# Nanobody design against a Bradyrhizobium DUF6894 domain-containing protein

Target, the DUF6894 domain-containing protein: MGRYFFDVIADGELTTDEEGMILPDMASVRREVSLSLADLARDTVRREGCPRLAISVRNEDGPICEAVFQWGLETKH

Starting nanobody (both chains numbered sequentially): QVQLQESGGGLVQAGGSLRLSCAASGSVSSLHRSGWYRQAPGKQREFVAISIGNFTDEAGSVKGRFTISRDNAKNTVYLQMNSLEPEDTAVYYCNVIQLGEEYWGQGTQVTVSA

Here is the predicted structure of the unmutated complex.
Amino acid sequence: MGRYFFDVIADGELTTDEEGMILPDMASVRREVSLSLADLARDTVRREGCPRLAISVRNEDGPICEAVFQWGLETKH
Amino acid sequence: QVQLQESGGGLVQAGGSLRLSCAASGSVSSLHRSGWYRQAPGKQREFVAISIGNFTDEAGSVKGRFTISRDNAKNTVYLQMNSLEPEDTAVYYCNVIQLGEEYWGQGTQVTVSA
Repeated sequence: MGRYFFDVIADGELTTDEEGMILPDMASVRREVSLSLADLARDTVRREGCPRLAISVRNEDGPICEAVFQWGLETKH
Repeated sequence: QVQLQESGGGLVQAGGSLRLSCAASGSVSSLHRSGWYRQAPGKQREFVAISIGNFTDEAGSVKGRFTISRDNAKNTVYLQMNSLEPEDTAVYYCNVIQLGEEYWGQGTQVTVSA
């Protein structure tokens, strides 16, 4: 059980999470960050122009993990 | 278990404003990941707004007009809707995701008359 902060990086801009949320274990943290990124990526992909999204998770002691979504579209020939 | 109840919908003339509320009750631990969606008759449910911590984003069709926010002390998520258009007519749903579980409200009707 601990407080975890979910900082969002989108369009090259960092939004720092000042509230955080209480989660019971690291499995819950990994699930939360992964699902949050998936939802955000779905909506951002619809609005073209943000090929990289990330959510960086930290606790009071510092960084823990980061989930990254990056996509690209290449025209062939 | 978390129960969500939307309120604040109703009939409004084009150009008007409404604020929707989504009150969470039960075993609420966090409103950290929440959102608003809407469904017009005969259409699929569509994204309106999302909140992840301090980060927020809104669908392009409502950007600049709608704003998601929350009041953690009241366990309530809000959607402020300004400059309403008839095309905004729909049932609006809030959701909250906590501990890997997704919760939805019953919806509140918003009707915008020309």

Nothing here was measured in a lab; every structure and outcome is a computational prediction.

## 1. E58Y

E58Y is predicted to leave binding about unchanged. This CDR2 position only grazes target R47, whether it holds glutamate or tyrosine, so it probably matters little. Binder I52 gains packing against target V8, but the starting design remains the incumbent.

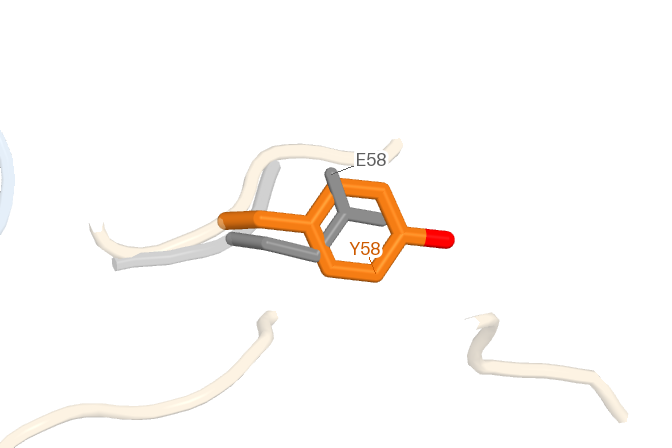
Close-up of E58Y, old side chain gray and new one orange, with no target residue (blue in these close-ups) near enough to draw. The close-ups each come from a single predicted structure, whose polar contacts are dashed; the text goes by what most predictions agree on, which may be fewer bonds.

## 2. S30N+R33N+F55Y+L99A

The mutant carrying S30N+R33N+F55Y+L99A outperforms the incumbent in predicted binding. In CDR1, N30 trades packing on target M21 for a hydrogen bond to the target's G20 backbone. N33 gives up arginine's salt bridge to target D39 and hydrogen-bonds to the target's helical E32 and S36.

In CDR2, Y55 keeps phenylalanine's contacts with target V8, A10, T15 and L40. In CDR3, A99 exchanges packing on target P24 for a backbone hydrogen bond to target E32. No replacement can be credited alone, and all four enter the new incumbent.

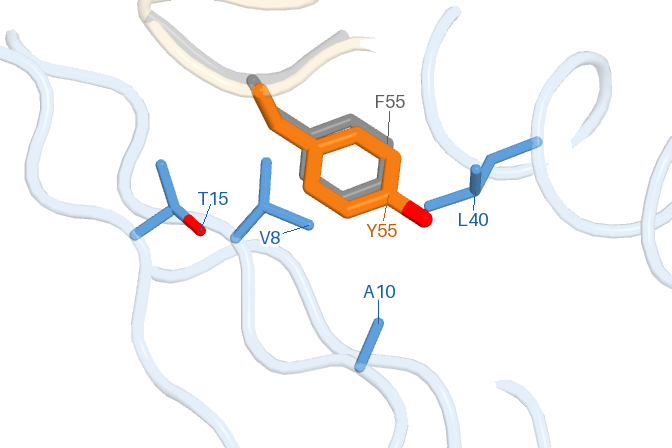
F55Y with target V8, A10, T15 and L40.

## 3. S29W+I50V+Y55L+I97L

The main point about S29W+I50V+Y55L+I97L is that it greatly weakens the predicted interaction. No reliable pose emerges. In the incumbent, I50 rests on target D39 and L40, Y55 covers the patch around target V8, and I97 lies against target E32 and L35. Reshaping all three may spoil the fit, as may a bulky tryptophan where S29 skims the target.

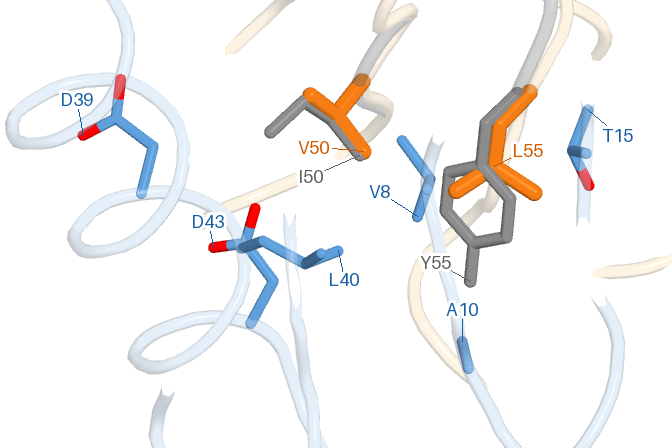
Y55L and I50V laid onto the earlier design's pose, with target V8, A10, T15, D39, L40 and D43.

## 4. G53I

G53I is predicted to weaken binding sharply. The binder's G53 sits in CDR2, just within reach of target F6 and D17, and the mutant cannot be placed with confidence. Isoleucine probably either lacks room or prevents a backbone conformation that glycine allows.

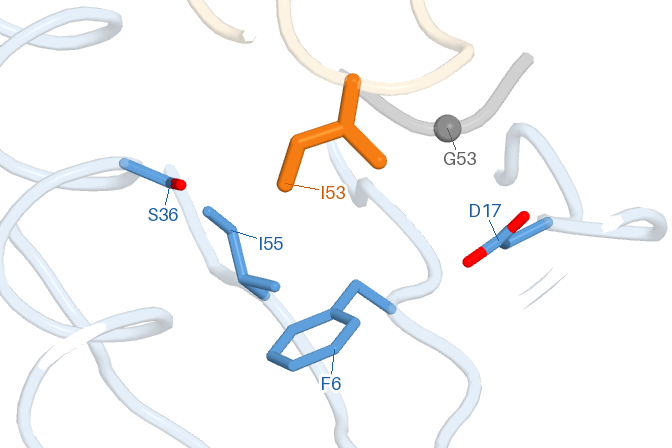
G53I with target F6, D17, S36 and I55.

## 5. H32Q+I97L+G100S

With H32Q+I97L+G100S, the binder falls behind the incumbent in predicted binding. Q32 keeps histidine's hydrogen bond to target D17 but stops packing on D17 and G20. L97 preserves isoleucine's contacts, while S100 adds contacts with target S28 and R31. Binder N30 and N33 each lose a hydrogen bond, so the gains in CDR3 may come at CDR1's expense.

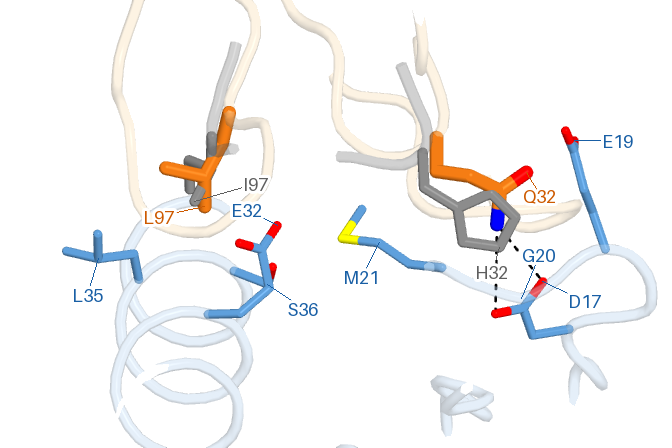
H32Q and I97L with target D17, E19, G20, M21, E32, L35 and S36.

## 6. Y55R

What matters about Y55R is that it weakens the modelled interaction. Arginine forms a salt bridge with target D11, but loses packing on target A10 and L40 and approaches the like-charged target R47. Binder I50 and I52 also lose contact with L40. This largely nonpolar patch appears to suit an aromatic ring better than a flexible, charged chain.

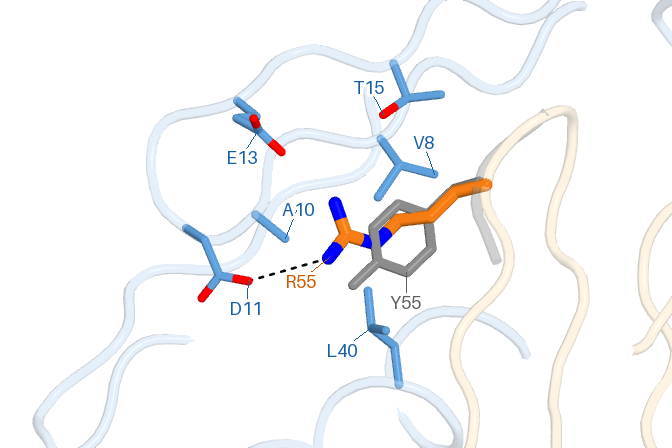
Y55R with target V8, A10, D11, E13, T15 and L40.

## 7. N30S+N33P+D57L+A99G

N30S+N33P+D57L+A99G lowers predicted binding. S30 returns to packing on target M21, L57 only brushes the target, and G99 keeps the backbone bond to target E32. Proline cannot make N33's hydrogen bonds to target E32 and S36, and binder H32 loses its bond to target D17. The thinner polar network is a plausible cause.

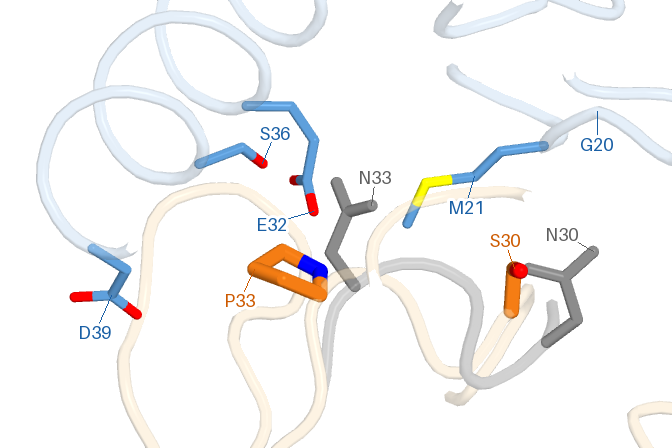
N33P and N30S with target G20, M21, E32, S36 and D39.

## 8. H32K

The H32K mutant is predicted to bind less well than the incumbent. Lysine makes salt bridges with D17 and E19 in the target's acidic loop, but gives up histidine's packing on target D17, G20 and M21. Close fit seems to count for more here than complementary charge.

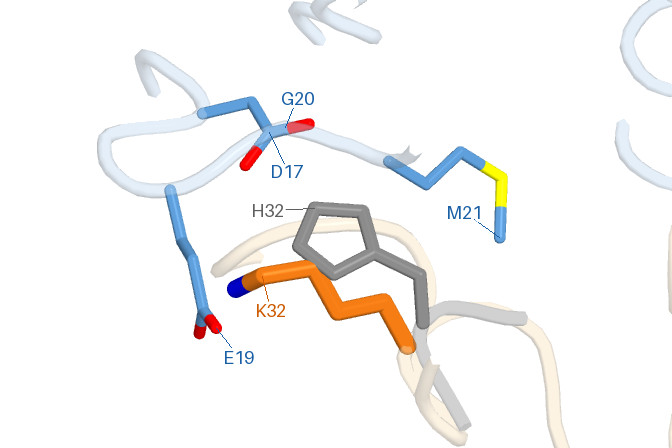
H32K with target D17, E19, G20 and M21.

## 9. S29T+I50M+A99Q

The finding for S29T+I50M+A99Q is a weaker predicted interaction. T29 has no lasting contact, M50 keeps isoleucine's partners, and Q99 adds packing on target L23 and P24. However, binder I52 loses target L40 and I55, and binder N30 loses its bond to target G20. Those losses may outweigh the added packing.

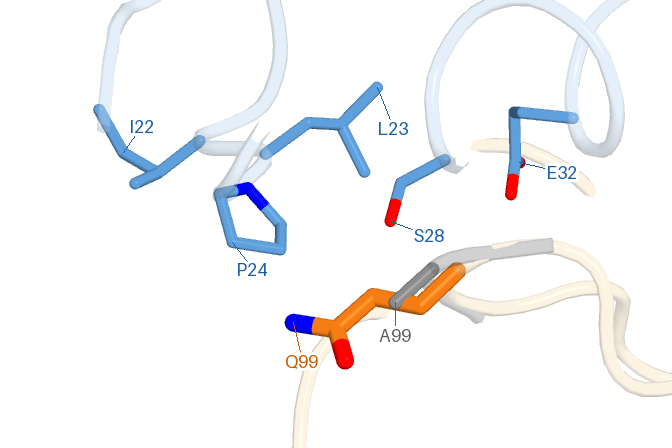
A99Q with target I22, L23, P24, S28 and E32.

## 10. N30L+D57F+E102R

N30L+D57F+E102R strengthens predicted binding. L30 packs on target E19 instead of bonding to target G20. F57 packs on target T44 and R47, where aspartate had no steady partner. In CDR3, R102 turns a like-charge encounter with target D39 into a salt bridge.

Relieving that repulsion and adding packing could both help, even though binder N33 loses its bond to target E32. Their shares cannot be separated, and all three replacements join the incumbent.

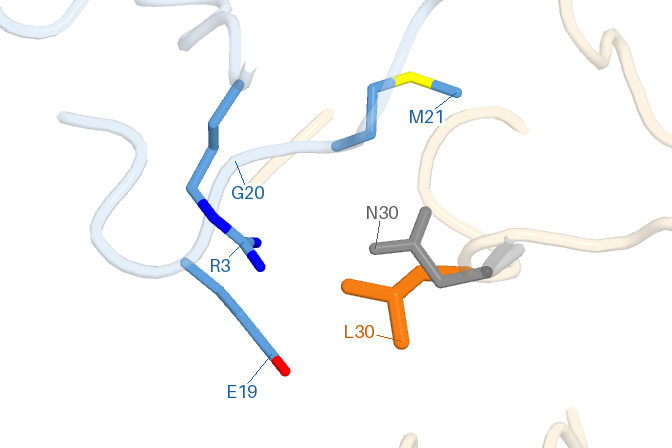
N30L with target R3, E19, G20 and M21.

## 11. I50T+Y55H+G100Y

Carrying I50T+Y55H+G100Y, the binder trails the incumbent by far in predicted binding. It has no dependable pose. Threonine and histidine put smaller, more polar groups where I50 meets target D39 and Y55 meets the nonpolar patch. Tyrosine may also crowd the spot where the binder's G100 backbone bonds to target E32.

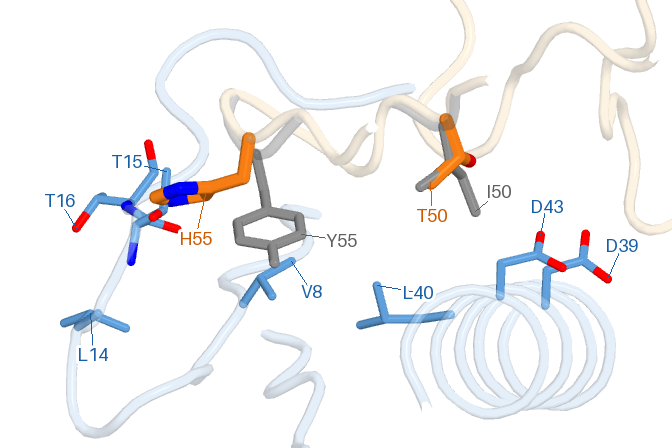
Y55H and I50T laid onto the earlier design's pose, with target V8, L14, T15, T16, D39, L40 and D43.

## 12. H32Q+F57L+I97Y+Q98M

The result to note for H32Q+F57L+I97Y+Q98M is that it weakens the computed interaction. Q32 still bonds to target D17 but no longer packs on it, and L57 shifts from target T44 and R47 to D43. Y97 keeps isoleucine's partners, while M98 loses glutamine's glancing contacts. Binder N33 regains target E32, but framework Y37 loses its bond to target R42. These scattered changes identify no single cause.

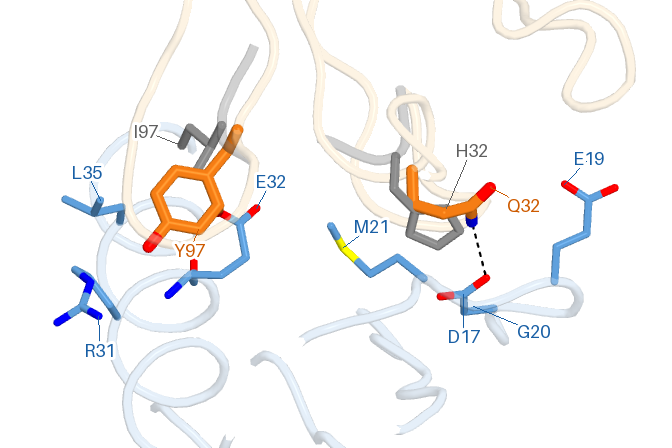
H32Q and I97Y with target D17, E19, G20, M21, R31, E32 and L35.

## 13. I52L+Y55L+Q98E+R102H

I52L+Y55L+Q98E+R102H is predicted to cut binding severely. No trustworthy complex results. The mutant reshapes I52, which packs on target V8, S36 and I55, and removes the neighbouring Y55 ring. It also takes away the arginine paired with target D39 and adds an acid near target E32. Any of these could contribute.

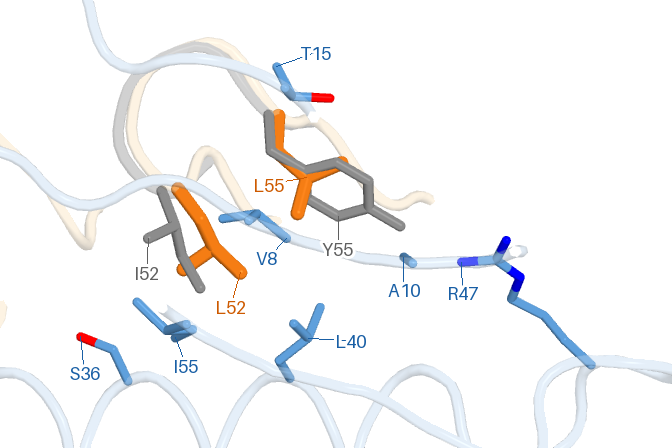
Y55L and I52L laid onto the earlier design's pose, with target V8, A10, T15, S36, L40, R47 and I55.

## 14. L30W+H32D+I97H+R102P

The L30W+H32D+I97H+R102P mutant falls far short of the incumbent in predicted binding. Its placement is uncertain, so only the earlier contacts offer clues. Aspartate at binder position 32 would face the acidic target D17, and proline cannot replace R102's salt bridge. W30 adds bulk beside target E19, while H97 brings polarity against target L35.

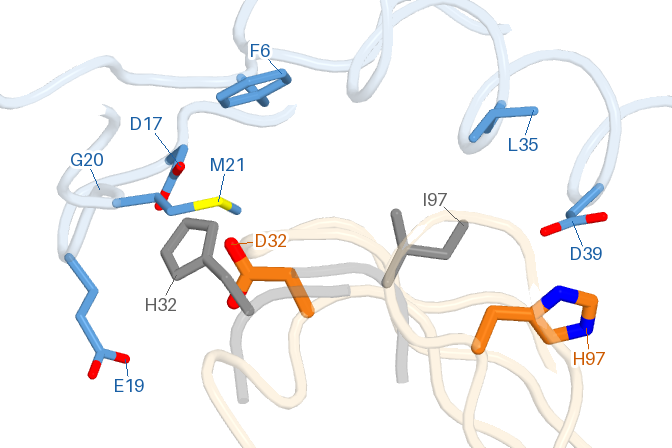
H32D and I97H with target F6, D17, E19, G20, M21, L35 and D39.

## 15. N33Y+I50A+I52L+A99V

The key fact about N33Y+I50A+I52L+A99V is a much weaker predicted interaction. Y33 leaves target S36 to contact target D39, L40 and D43, while A50 loses isoleucine's packing on D39. L52 and V99 keep their predecessors' contacts. Tyrosine may be a poor substitute for the N33 and I50 pair, but the contacts do not explain so large a drop.

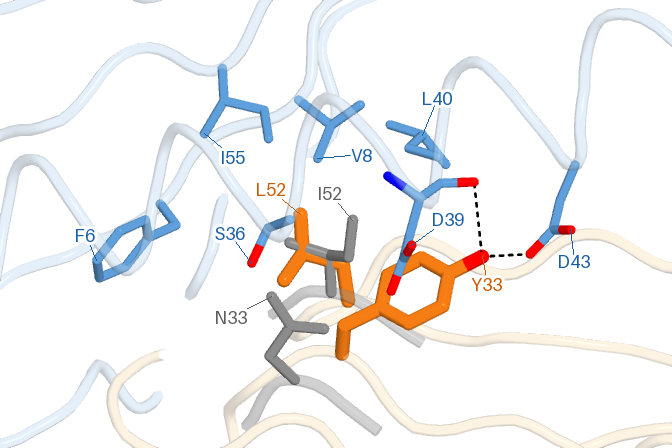
I52L and N33Y with target F6, V8, S36, D39, L40, D43 and I55.

## 16. L30T+I52A+Y55S+R102S

L30T+I52A+Y55S+R102S greatly reduces predicted binding. All four side chains shrink, and no credible pose remains. A52 and S55 probably leave the surface around target V8 poorly covered. T30 offers less to pack on target E19, and S102 has no charge to pair with target D39.

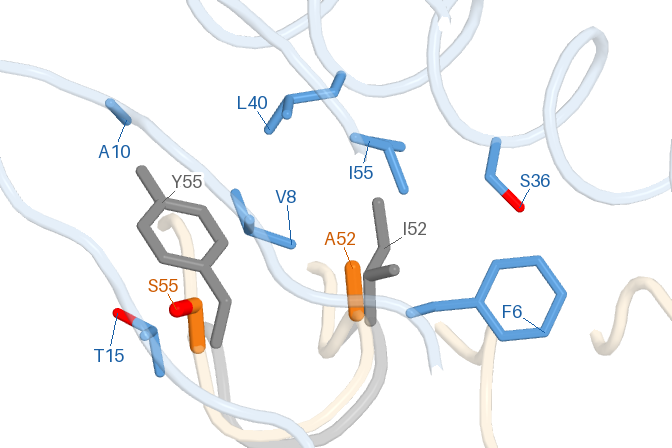
I52A and Y55S laid onto the earlier design's pose, with target F6, V8, A10, T15, S36, L40 and I55.

## 17. L30I+N33K+Y55S

With L30I+N33K+Y55S, predicted binding is far below the incumbent's. The pose is again unresolved. I30 is a modest change beside target E19, but K33 replaces the short amide bonded to target S36, and S55 removes the ring from the nonpolar patch. Losing that ring is a likely factor, though it is not isolated here.

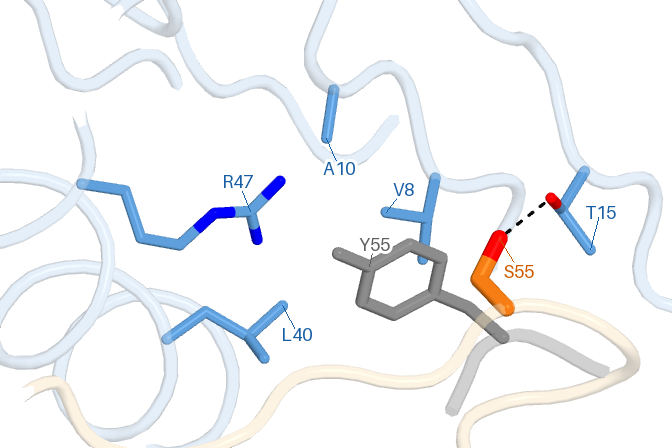
Y55S with target V8, A10, T15, L40 and R47.

## 18. L30Y+H32R+I50R

The upshot of L30Y+H32R+I50R is a far weaker modelled interaction. No well-defined complex appears, although the arginines replace residues touching the acidic target D17 and D39. Together with tyrosine beside target E19, they may be too bulky for the available space.

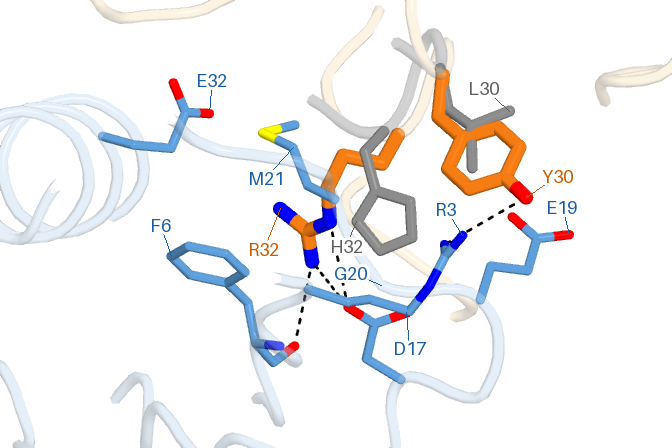
H32R and L30Y with target R3, F6, D17, E19, G20, M21 and E32.

## 19. H32N

H32N is predicted to strengthen binding. Asparagine gives up histidine's contacts with target D17 and G20, keeps target M21, packs on target F6 and hydrogen-bonds to target E32. Binder L30 also gains packing on M21. The compact amide seems to fit better between the target's strands and helix, and the D17 bond appears dispensable. H32N is carried forward.

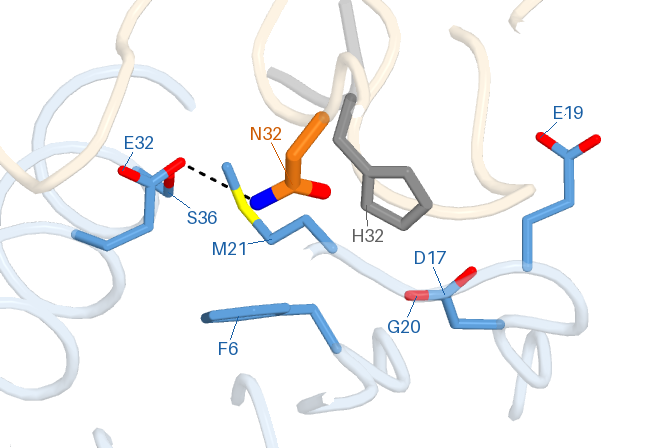
H32N with target F6, D17, E19, G20, M21, E32 and S36.

## The final design and what the predictions favor

The best design overall carries S30L+H32N+R33N+F55Y+D57F+L99A+E102R. It has a confidently modelled interface and is predicted to bind far better than the starting nanobody.

Final sequence: QVQLQESGGGLVQAGGSLRLSCAASGSVSLLNNSGWYRQAPGKQREFVAISIGNYTFEAGSVKGRFTISRDNAKNTVYLQMNSLEPEDTAVYYCNVIQAGERYWGQGTQVTVSA

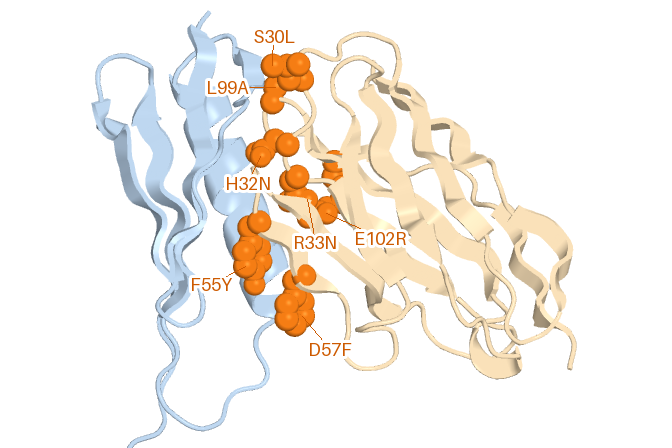
The final complex, target pale blue and binder pale orange, with side chains that differ from the start as orange spheres.

In CDR2, the predictions favor an aromatic residue at binder position 55, over target V8, A10, T15 and L40, and glycine at 53. They also favor keeping the binder's I50 and I52 against the target helix, although these were only replaced in combination with other residues.

In CDR1, the preference is for compact, neutral hydrogen-bonding side chains: binder N32 reaches target E32, and binder N33 reaches target S36 and D39. Beside them, binder L30 covers target M21.

In CDR3, the favored arrangement has I97 packed on target E32 and L35, small residues at 99 and 100 bonding through their backbones to E32, and R102 paired with target D39. Binder F57 adds packing on target T44. Support for these choices comes from combined replacements. The framework also contributes, with Y37 and F47 against target D43, and R70 and N72 against target E19.

The predictions argue against isoleucine at binder position 53, arginine at 55 and lysine at 32, and less directly against small side chains at 50, 52 and 55. Above all, they discourage trading close packing for a salt bridge, even on this acidic surface.